Interviewer: The target is TsaB, the tRNA (adenosine(37)-N6)-threonylcarbamoyltransferase complex dimerization subunit type 1: MSILAIDTVGIGSSIAIVDYDGNCFVERNSASNSHAESFFKTLNTLFNKYNYNYDKIDHLAVVVGPGSFTGIRVGISAAQGINLATNKPLYGVSALEVQAYAISLLCANSKKNIRAIIKNAQGFYTQLFDFNLLPLSGPTAACDPGHATSSTHMDCNLNASHAGLLVHYRLKNKQKLNEVEALYLNEPQYMKLL

The starting nanobody, numbered sequentially along its chain: QVQLQESGGGLVQPGGSLRLSCAASGSTSSIASMGWYRQVPGKERELVATIDIFGEPPFADSARGRFTISRGNAKNTVYLQMNNLKPEDTAVYYCWSTRLYTPPKETWGQGTQVTVSS

Backbone model:
């Protein structure tokens, strides 16, 4: 059970492979653009560096947002293209649930809720989870990130491996995996019609 | 079945330094994070620092930049460098680790006493 994970929604992008044992192999794209050519160059580098190919990949994962509009589209389009070409199952994860999962790995279980907070240009994206990663709220955009008096938040340096690890975790525990659906928050009015 | 062994605690004067180390043994390939908590008697444990399997960049819930966590070459050892120690840093320091699978299995060390005394 190896997972190819794609995260193009933040500043900088990355691609990761998570193997059966949870080992992570990550390649970051340091280029400032997020287009398909740069993505596939990064993927080829990752495959060559760690001797991988699509036959060794069992599942696909993509971060669907919230994040930059262009980043969301590049990531989802690339993942869907690979899904069509390889027939490998493709799952979507939100950047907020990926952050909540990463926080759960970095902190002792305190039985406190976890608040995911992602800064954007207009404020924050946020979502509340319990300590078992069950969403207690929907994803929202807010001017105030929320206070952590009853919940835990930690800044994390996230990359595609965290998305892959979350999917790996859900597969191992037979938890629900979501289909790909773009998550746009704080979008321009015309974007809400899409 | 991860076991954690701490060392490096002790008595130190204010302004001094200590380096705590924690070695993990057993089923270490599934470790997701390692780190340090501290506890003053009568209070809850508080996070001091953690580092994930990538080692980058480590989080320290800072003694305002005085503490640094690092991982050894073998990935099974973490260090807490504590500089400019103050009396309020006096506590039992616990090594801690978590694993990838559900529920995240936490493992705690037995703790090492750090005492900062003028």
């Amino acid at each position: 059970m190896s997972i190819l994970a794609i995260d193009t929604v933040g500043i900088g992008s990355s691609i990761a492979i998570v193997d059966y044992d949870g080992n992570c192999f990550v390649e970051r794209n340091s280029a400032s653009n997020s287009h398909a050519e740069s993505f596939f160059k990064t993927l080829n580098t990752l495959f060559n560096k760690y001797n991988y190919n699509y036959d060794k990949i069992d599942h696909l994962a993509v971060v669907v947002g919230p994040g930059s509009f262009t980043g969301i589209r590049v990531g989802i389009s690339a993942a869907q293209g690979i899904n069509l070409a390889t027939n490998k199952p493709l799952y979507g994860v939100s950047a907020l649930e990926v952050q909540a999962y990463a926080i759960s790995l970095l902190c002792a279980n305190s039985k406190k809720n976890i608040r995911a907070i992602i800064k954007n240009a207009q404020g924050f994206y946020t979502q509340l989870f319990d300590f078992n990663l069950l969403p207690l709220s929907g994803p929202t955009a807010a001017c105030d990130p929320g206070h952590a008096t009853s919940s835990t938040h930690m800044d994390c340096n996230l990359n595609a491996s965290h998305a892959g690890l979350l999917v790996h975790y859900r597969l191992k525990n037979k938890q629900k995996l979501n289909e790909v659906e773009a998550l746009y928050l704080n979008e321009p009015q015309y974007m809400k019609l899409l | 079945q991860v076991q954690l062994q701490e060392s490096g605690g002790g008595l130190v004067q204010p302004g001094g330094s200590l380096r705590l180390s924690c070695a993990a043994s057993g089923s270490t390939s599934s470790i997701a994070s390692m780190g340090w908590y501290r506890q003053v008697p009568g209070k809850e444990r508080e996070l001091v620092a953690t580092i994930d399997i990538f080692g980058e960049p480590p989080f320290a819930d800072s003694a305002r930049g005085r503490f640094t966590i690092s991982r050894g070459n073998a990935k099974n050892t973490v260090y807490l460098q504590m500089n400019n120690l103050k009396p309020e840093d006096t506590a039992v320091y616990y090594c801690w680790s978590t694993r990838l699978y559900t529920p995240p299995k936490e493992t705690w060390g037995q703790g090492t006493q750090v005492t900062v005394s003028s």

Designer: All structures and binding effects here are computed, not measured.

Interviewer: What happens with glutamine in place of the nanobody's Glu56 and valine in place of Trp96?

Designer: The variant is predicted to bind more weakly. Neither it nor the starting design has a reliable pose, so contacts cannot say why. The starting design remains the template, the best so far, on which the next variant is built.

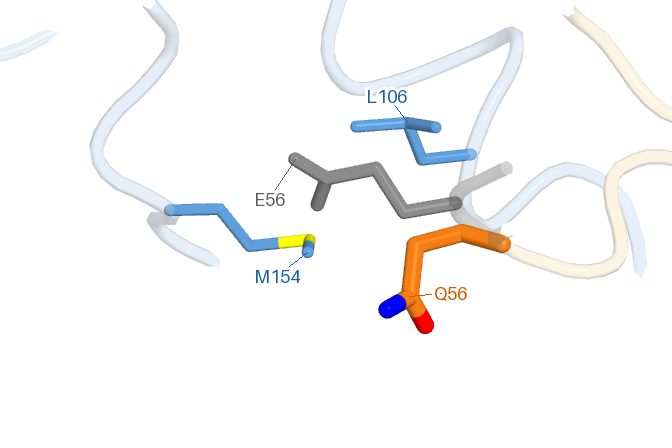
Glutamine in place of Glu56 near target Leu106 and Met154, with the old binder overlaid on the new pose (old side chain gray, new orange, target blue). These views use one predicted model apiece and draw its polar contacts as dashes; the text follows the consensus of the predictions, so the two can differ.

Interviewer: And phenylalanine in place of Thr102, in CDR3?

Designer: That is expected to hurt. The placement stays uncertain with the aromatic ring, leaving no contacts to interpret.

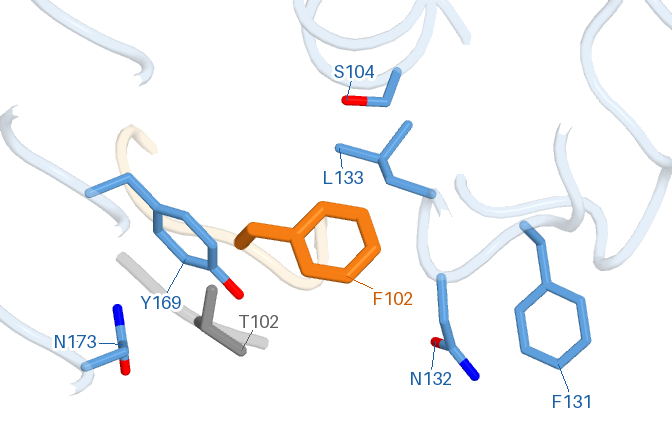
Phenylalanine in place of Thr102, with target Phe131, Asn132 and Tyr169.

Interviewer: What about asparagine in place of Thr102?

Designer: The modelled interface deteriorates, again without a dependable pose to explain it. Threonine stays.

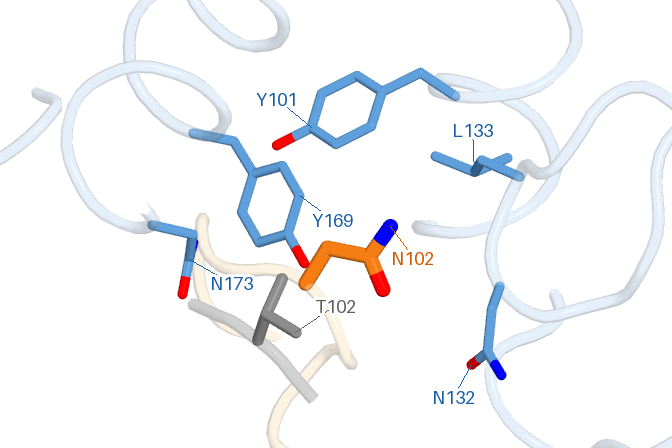
Asparagine in place of Thr102, with target Asn132, Tyr169 and Asn173.

Interviewer: In CDR2, what does tyrosine in place of Asp52 do?

Designer: The modelled interface improves, and a credible pose emerges. Tyr52 rests against the target's Leu105, Leu106 and His162. An aromatic ring probably suits this largely hydrophobic helical surface better than a short, charged side chain. This becomes the template.

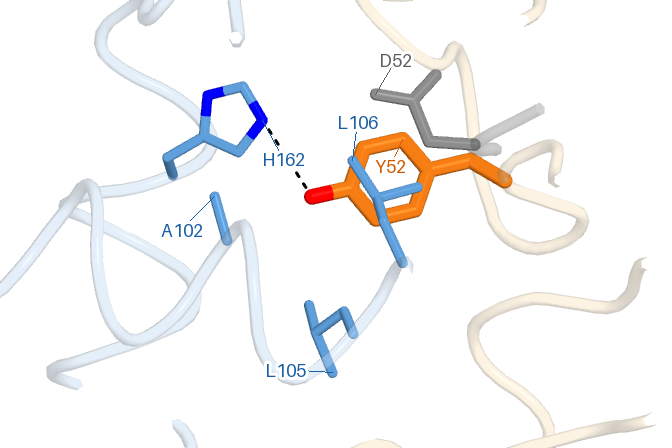
Tyrosine in place of Asp52, with target Leu105, Leu106 and His162.

Interviewer: Take aspartate in place of Ala32 with arginine in place of Leu100.

Designer: The pair is predicted to bind much more weakly, and the pose becomes unreliable. In the template, both residues graze the target's Leu105, and Leu100 also brushes target residues including Leu165 and Tyr169. Charges may be unwelcome beside these nonpolar groups, but neither change can be singled out.

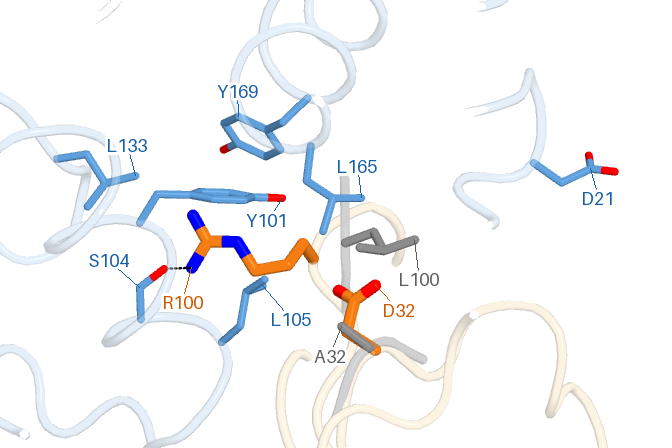
Arginine in place of Leu100 and aspartate in place of Ala32, with target Leu105, Leu165 and Tyr169.

Interviewer: How does isoleucine in place of Thr50 fare?

Designer: It is expected to hurt badly. Thr50, in CDR2, lies against the target's Leu106 and hydrogen-bonds to its backbone. Isoleucine is larger and lacks the hydroxyl, which may be why no clear pose survives.

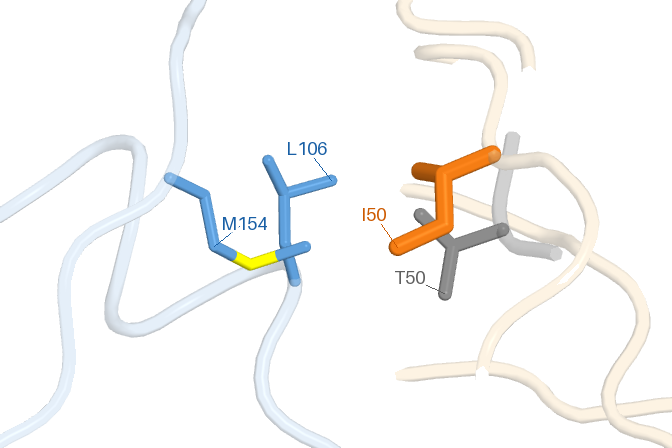
Isoleucine in place of Thr50, with target Leu106 and Met154.

Interviewer: And proline in place of Tyr52?

Designer: Predicted binding weakens, and the placement turns uncertain. Proline presumably cannot cover the target's Leu105, Leu106 and His162 as tyrosine does, and it also constrains the backbone.

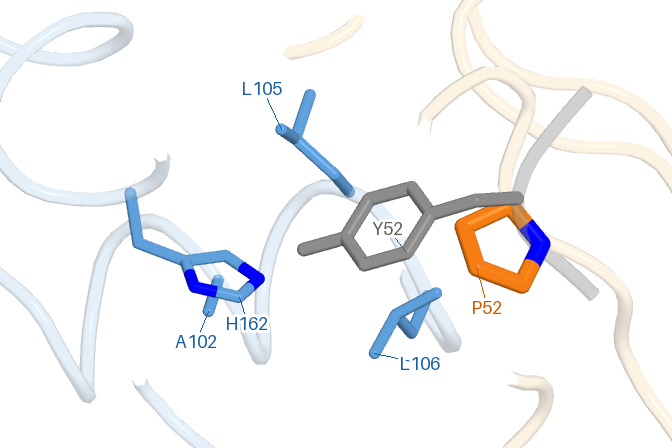
Proline in place of Tyr52, with target Leu105, Leu106 and His162.

Interviewer: What comes of alanine in place of both Phe54 and Pro104?

Designer: This variant is predicted to bind more tightly and becomes the template. In CDR2, Phe54 only skims the target's loop and strand around Asp21 and Asn23, as does alanine. In CDR3, Pro104 has no consistent contact, whereas Ala104 meets the target's Phe131, and the neighbouring Pro103 now reaches the target's Ser104. Removing a proline may let the loop settle, though either change could be responsible.

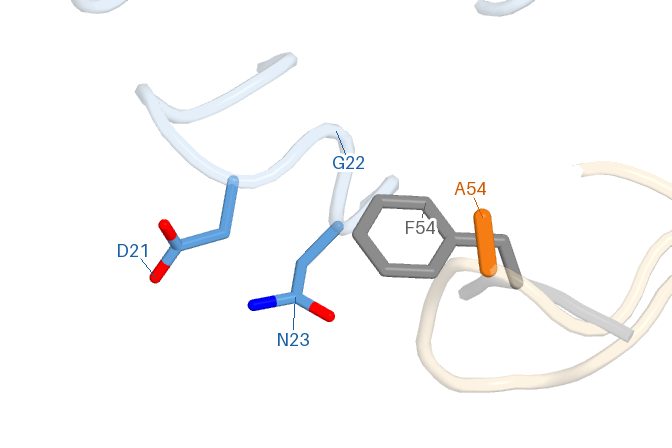
Alanine in place of Phe54, with target Asp21, Gly22 and Asn23.

Interviewer: Consider aspartate in place of Ser33 and lysine in place of the nanobody's Tyr101.

Designer: The modelled interface deteriorates sharply, leaving no trustworthy pose. Ser33, in CDR1, hydrogen-bonds to the backbone of target Leu105 and touches Leu106. The nanobody's Tyr101 lies along the target's His168, Tyr169 and Lys172, hydrogen-bonding to His168 and, through its backbone, to Asn173. Lysine could be repelled by Lys172, and aspartate may fit poorly beside the leucines, but their effects cannot be separated.

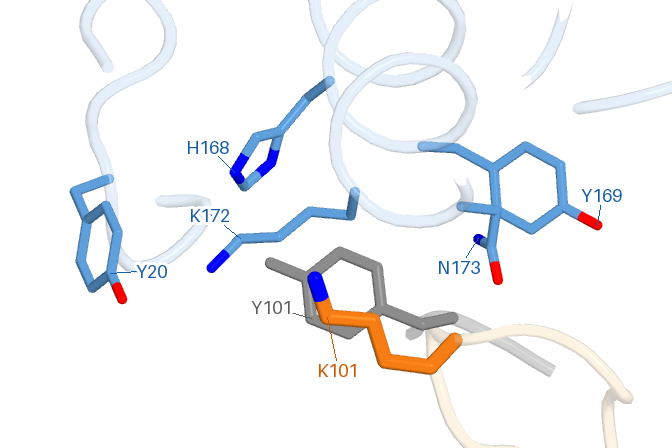
Lysine in place of the nanobody's Tyr101, overlaid on the earlier pose, with target His168, Tyr169 and Lys172.

Interviewer: What about arginine in place of Tyr52 with tyrosine in place of Leu100?

Designer: Predicted binding is far weaker, with no reliable pose. In the template, Tyr52 hydrogen-bonds to the backbone of target Gly22 and leans on Leu165, while the backbone of the nanobody's Leu100 bonds to the target's Tyr101. A flexible, charged arginine may be a poor substitute for the ring, though this pair alone cannot show that.

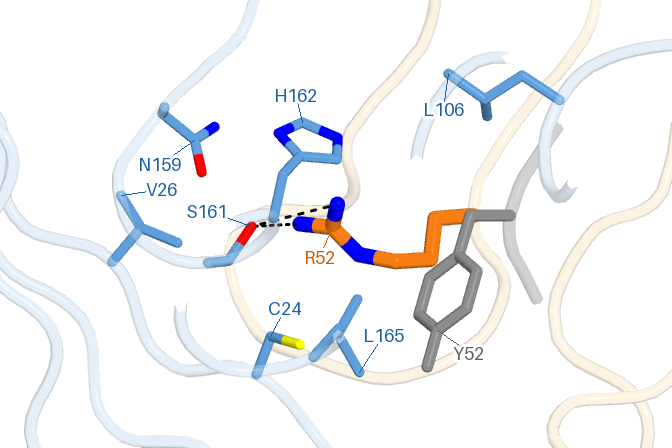
Arginine in place of Tyr52, with target Leu106, His162 and Leu165.

Interviewer: And tyrosine in place of Leu100 by itself?

Designer: Predicted binding is about the same, which points to arginine as the problem in that pair. Tyr100 keeps the backbone bond, lies against the target's Asp21, Gly22 and His168, and hydrogen-bonds to Lys172 and the Tyr20 backbone. But the pose shifts, and the nanobody's Ser33 and Thr50 lose their bonds to the target backbone. Gains and losses seem to cancel, and the template stands.

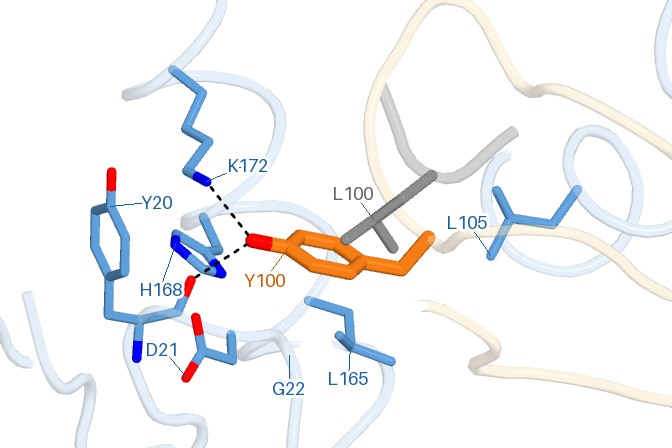
Tyrosine in place of Leu100, with target Tyr20, Asp21, His168 and Lys172.

Interviewer: What does asparagine in place of Thr102 do on this template?

Designer: Here it is expected to help, unlike in the starting design, and it is carried forward. Both residues merely brush the target's Tyr169, so local contacts do not explain the gain. Elsewhere, the nanobody's Glu56 gains a backbone-to-backbone hydrogen bond with target Cys24, while its Glu106 loses a bond to target Ser110.

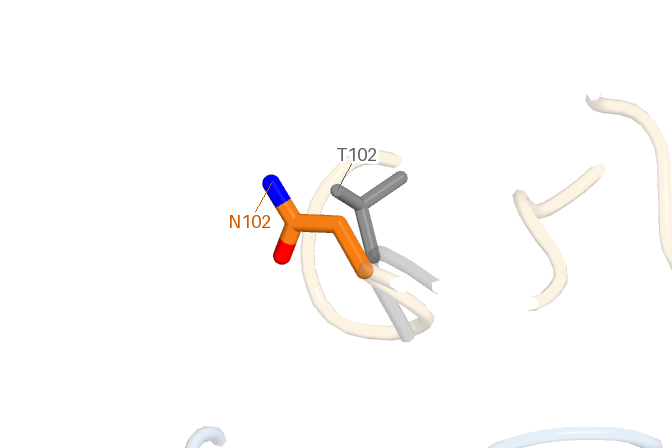
Asparagine in place of Thr102, with no target residue near enough to draw.

Interviewer: How about aspartate in place of Ala54?

Designer: The modelled interface deteriorates severely. Ala54 sits lightly against the target's Asp21, whereas aspartate holds no lasting contact, perhaps because the two acids repel. The bonds from Tyr52 and Glu56 to the target's Gly22 and Cys24 disappear too.

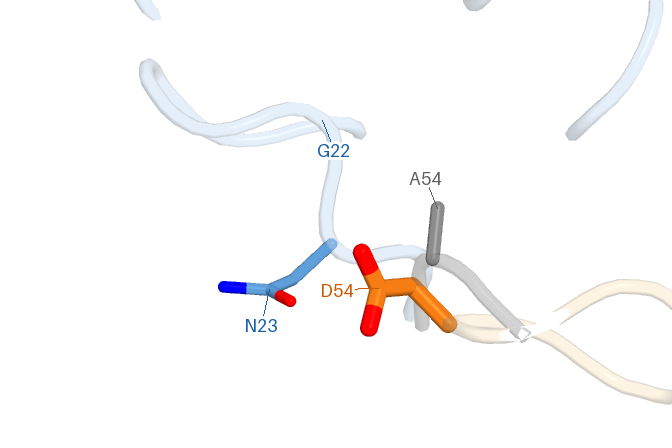
Aspartate in place of Ala54, with the old binder overlaid on the new pose, near target Gly22 and Asn23.

Interviewer: And valine in place of Leu100?

Designer: The modelled interface is essentially unchanged in quality, so leucine stays. Leucine grazes the target's Tyr101, Leu105 and Tyr169, while valine meets Gly22 and bonds through its backbone to that Tyr101. New contacts elsewhere seem to be offset by Ser33 and Thr50 again losing their bonds to the target backbone.

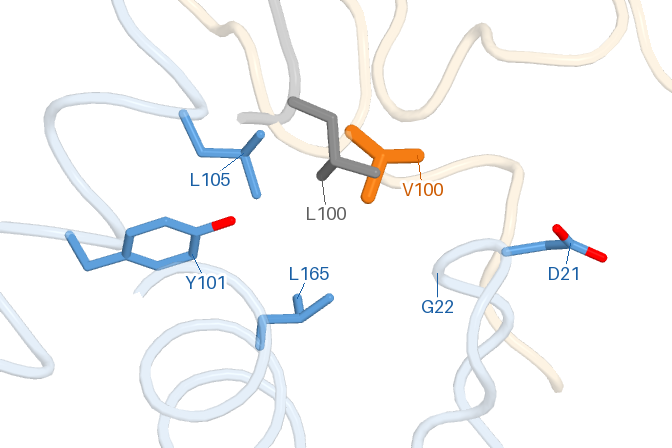
Valine in place of Leu100, with target Gly22, Tyr101 and Leu105.

Interviewer: Suppose that valine comes with aspartate in place of Tyr52.

Designer: The variant is predicted to bind much more weakly. Val100 still makes its backbone bond, but the pose shifts. Asp52 contacts the target's Leu106 and His162, giving up tyrosine's hold on Gly22, Leu105 and Leu165. Since valine alone is neutral, aspartate or the combination is the likely cause.

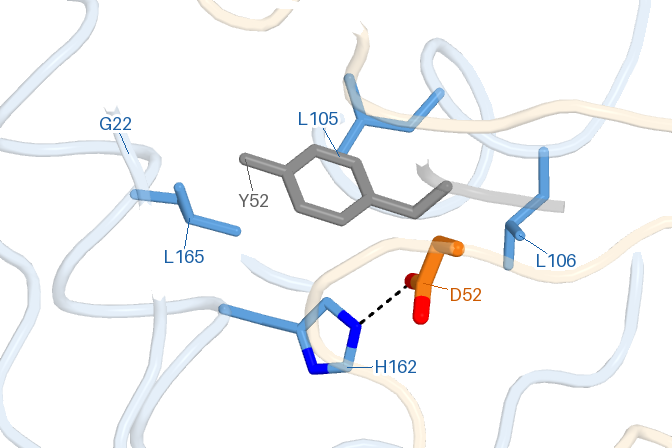
Aspartate in place of Tyr52, with target Gly22, Leu105, His162 and Leu165.

Interviewer: In CDR3, what about asparagine in place of Thr98?

Designer: The modelled interface improves, giving a new template. Threonine simply rests on the target's Leu105, whereas asparagine hydrogen-bonds to the backbone of both Ser104 and Leu105. Its longer amide side chain probably reaches backbone groups left free near the end of that helix.

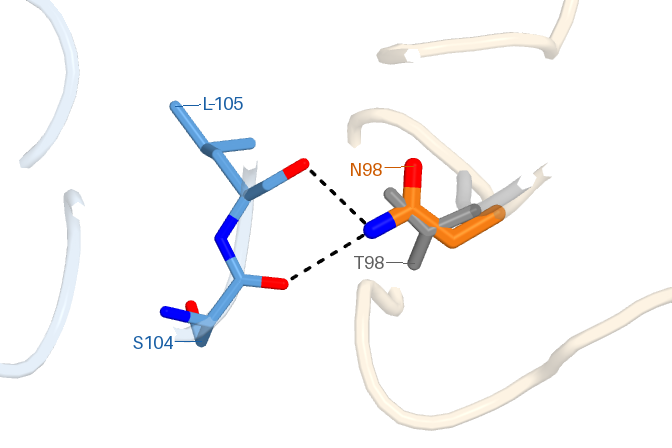
Asparagine in place of Thr98, with target Ser104 and Leu105.

Interviewer: With Asn98 present, how does valine in place of Leu100 fare?

Designer: Now it is expected to hurt. Valine forms a backbone bond to the target's Tyr101, which leucine only brushes, but the nanobody's Phe59 comes away from target Leu106 and Leu165, and its Glu56 loses a bond to target Asn23. Those distant losses may outweigh the local gain.

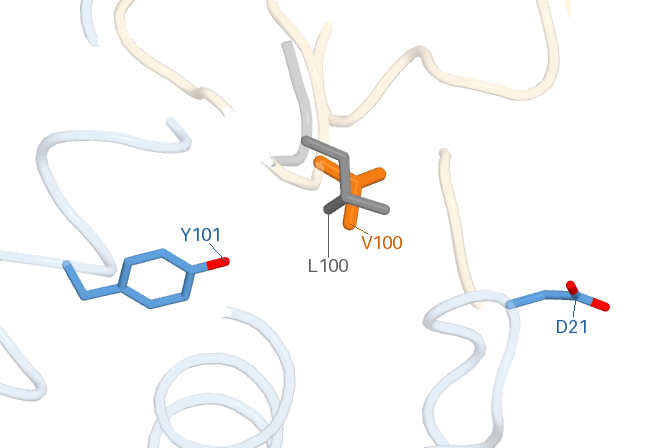
Valine in place of Leu100, with target Asp21 and Tyr101.

Interviewer: And aspartate in place of Tyr52 on its own?

Designer: That is predicted to bind more weakly. Aspartate again trades the target's Gly22, Leu105 and Leu165 for contact with Leu106 and a hydrogen bond to His162. The pose moves, and Glu56 loses its bonds to the target's Asn23 and Cys24, suggesting that tyrosine helps hold CDR2 in position.

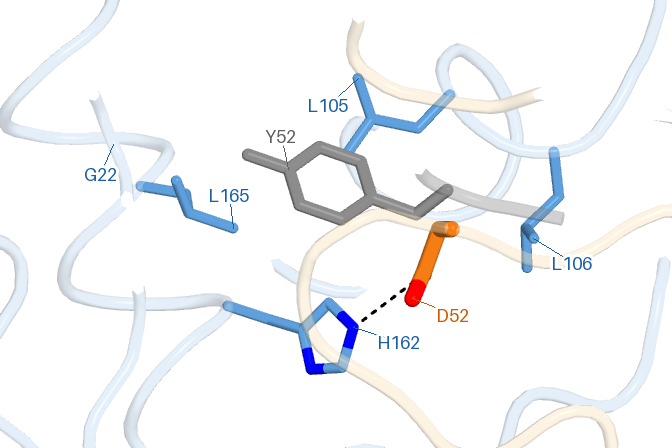
Aspartate in place of Tyr52, with target Gly22, Leu106, His162 and Leu165.

Interviewer: Which design is best overall?

Designer: The template carrying Tyr52, Ala54, Asn98, Asn102 and Ala104. It has a well-defined modelled interface and is predicted to bind far more tightly than the starting design.

Its sequence: QVQLQESGGGLVQPGGSLRLSCAASGSTSSIASMGWYRQVPGKERELVATIYIAGEPPFADSARGRFTISRGNAKNTVYLQMNNLKPEDTAVYYCWSNRLYNPAKETWGQGTQVTVSS

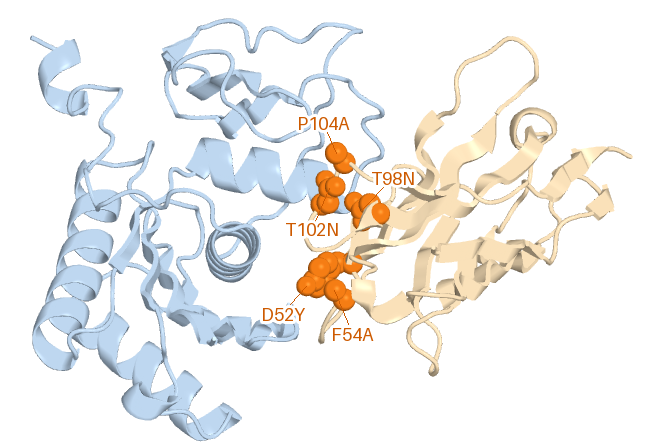
The final complex, with the target pale blue, the nanobody pale orange and changed side chains as orange spheres.

Interviewer: What does this target want from a binder?

Designer: The predictions favor covering its hydrophobic patch of Leu105, Leu106 and Leu165 while hydrogen-bonding to nearby backbone. On the nanobody, Tyr52, Phe59 and Trp96 supply the aromatic cover, with tyrosine outdoing aspartate, proline and apparently arginine at 52. Compact polar side chains, Ser33, Thr50 and Asn98, bond to the backbone of target residues 104 to 106. At the edges, the Glu56 backbone pairs with the target's Cys24 strand, and the nanobody's Tyr101 lies against target His168 and Lys172.

The predictions also favor alanine at nanobody positions 54 and 104, judged only as a pair, while the effects of changes at 100 and 102 depend on the template. They argue against replacing Thr50 with a bulkier nonpolar residue, putting an acid near the target's Asp21, or bringing new charges up against the leucine patch.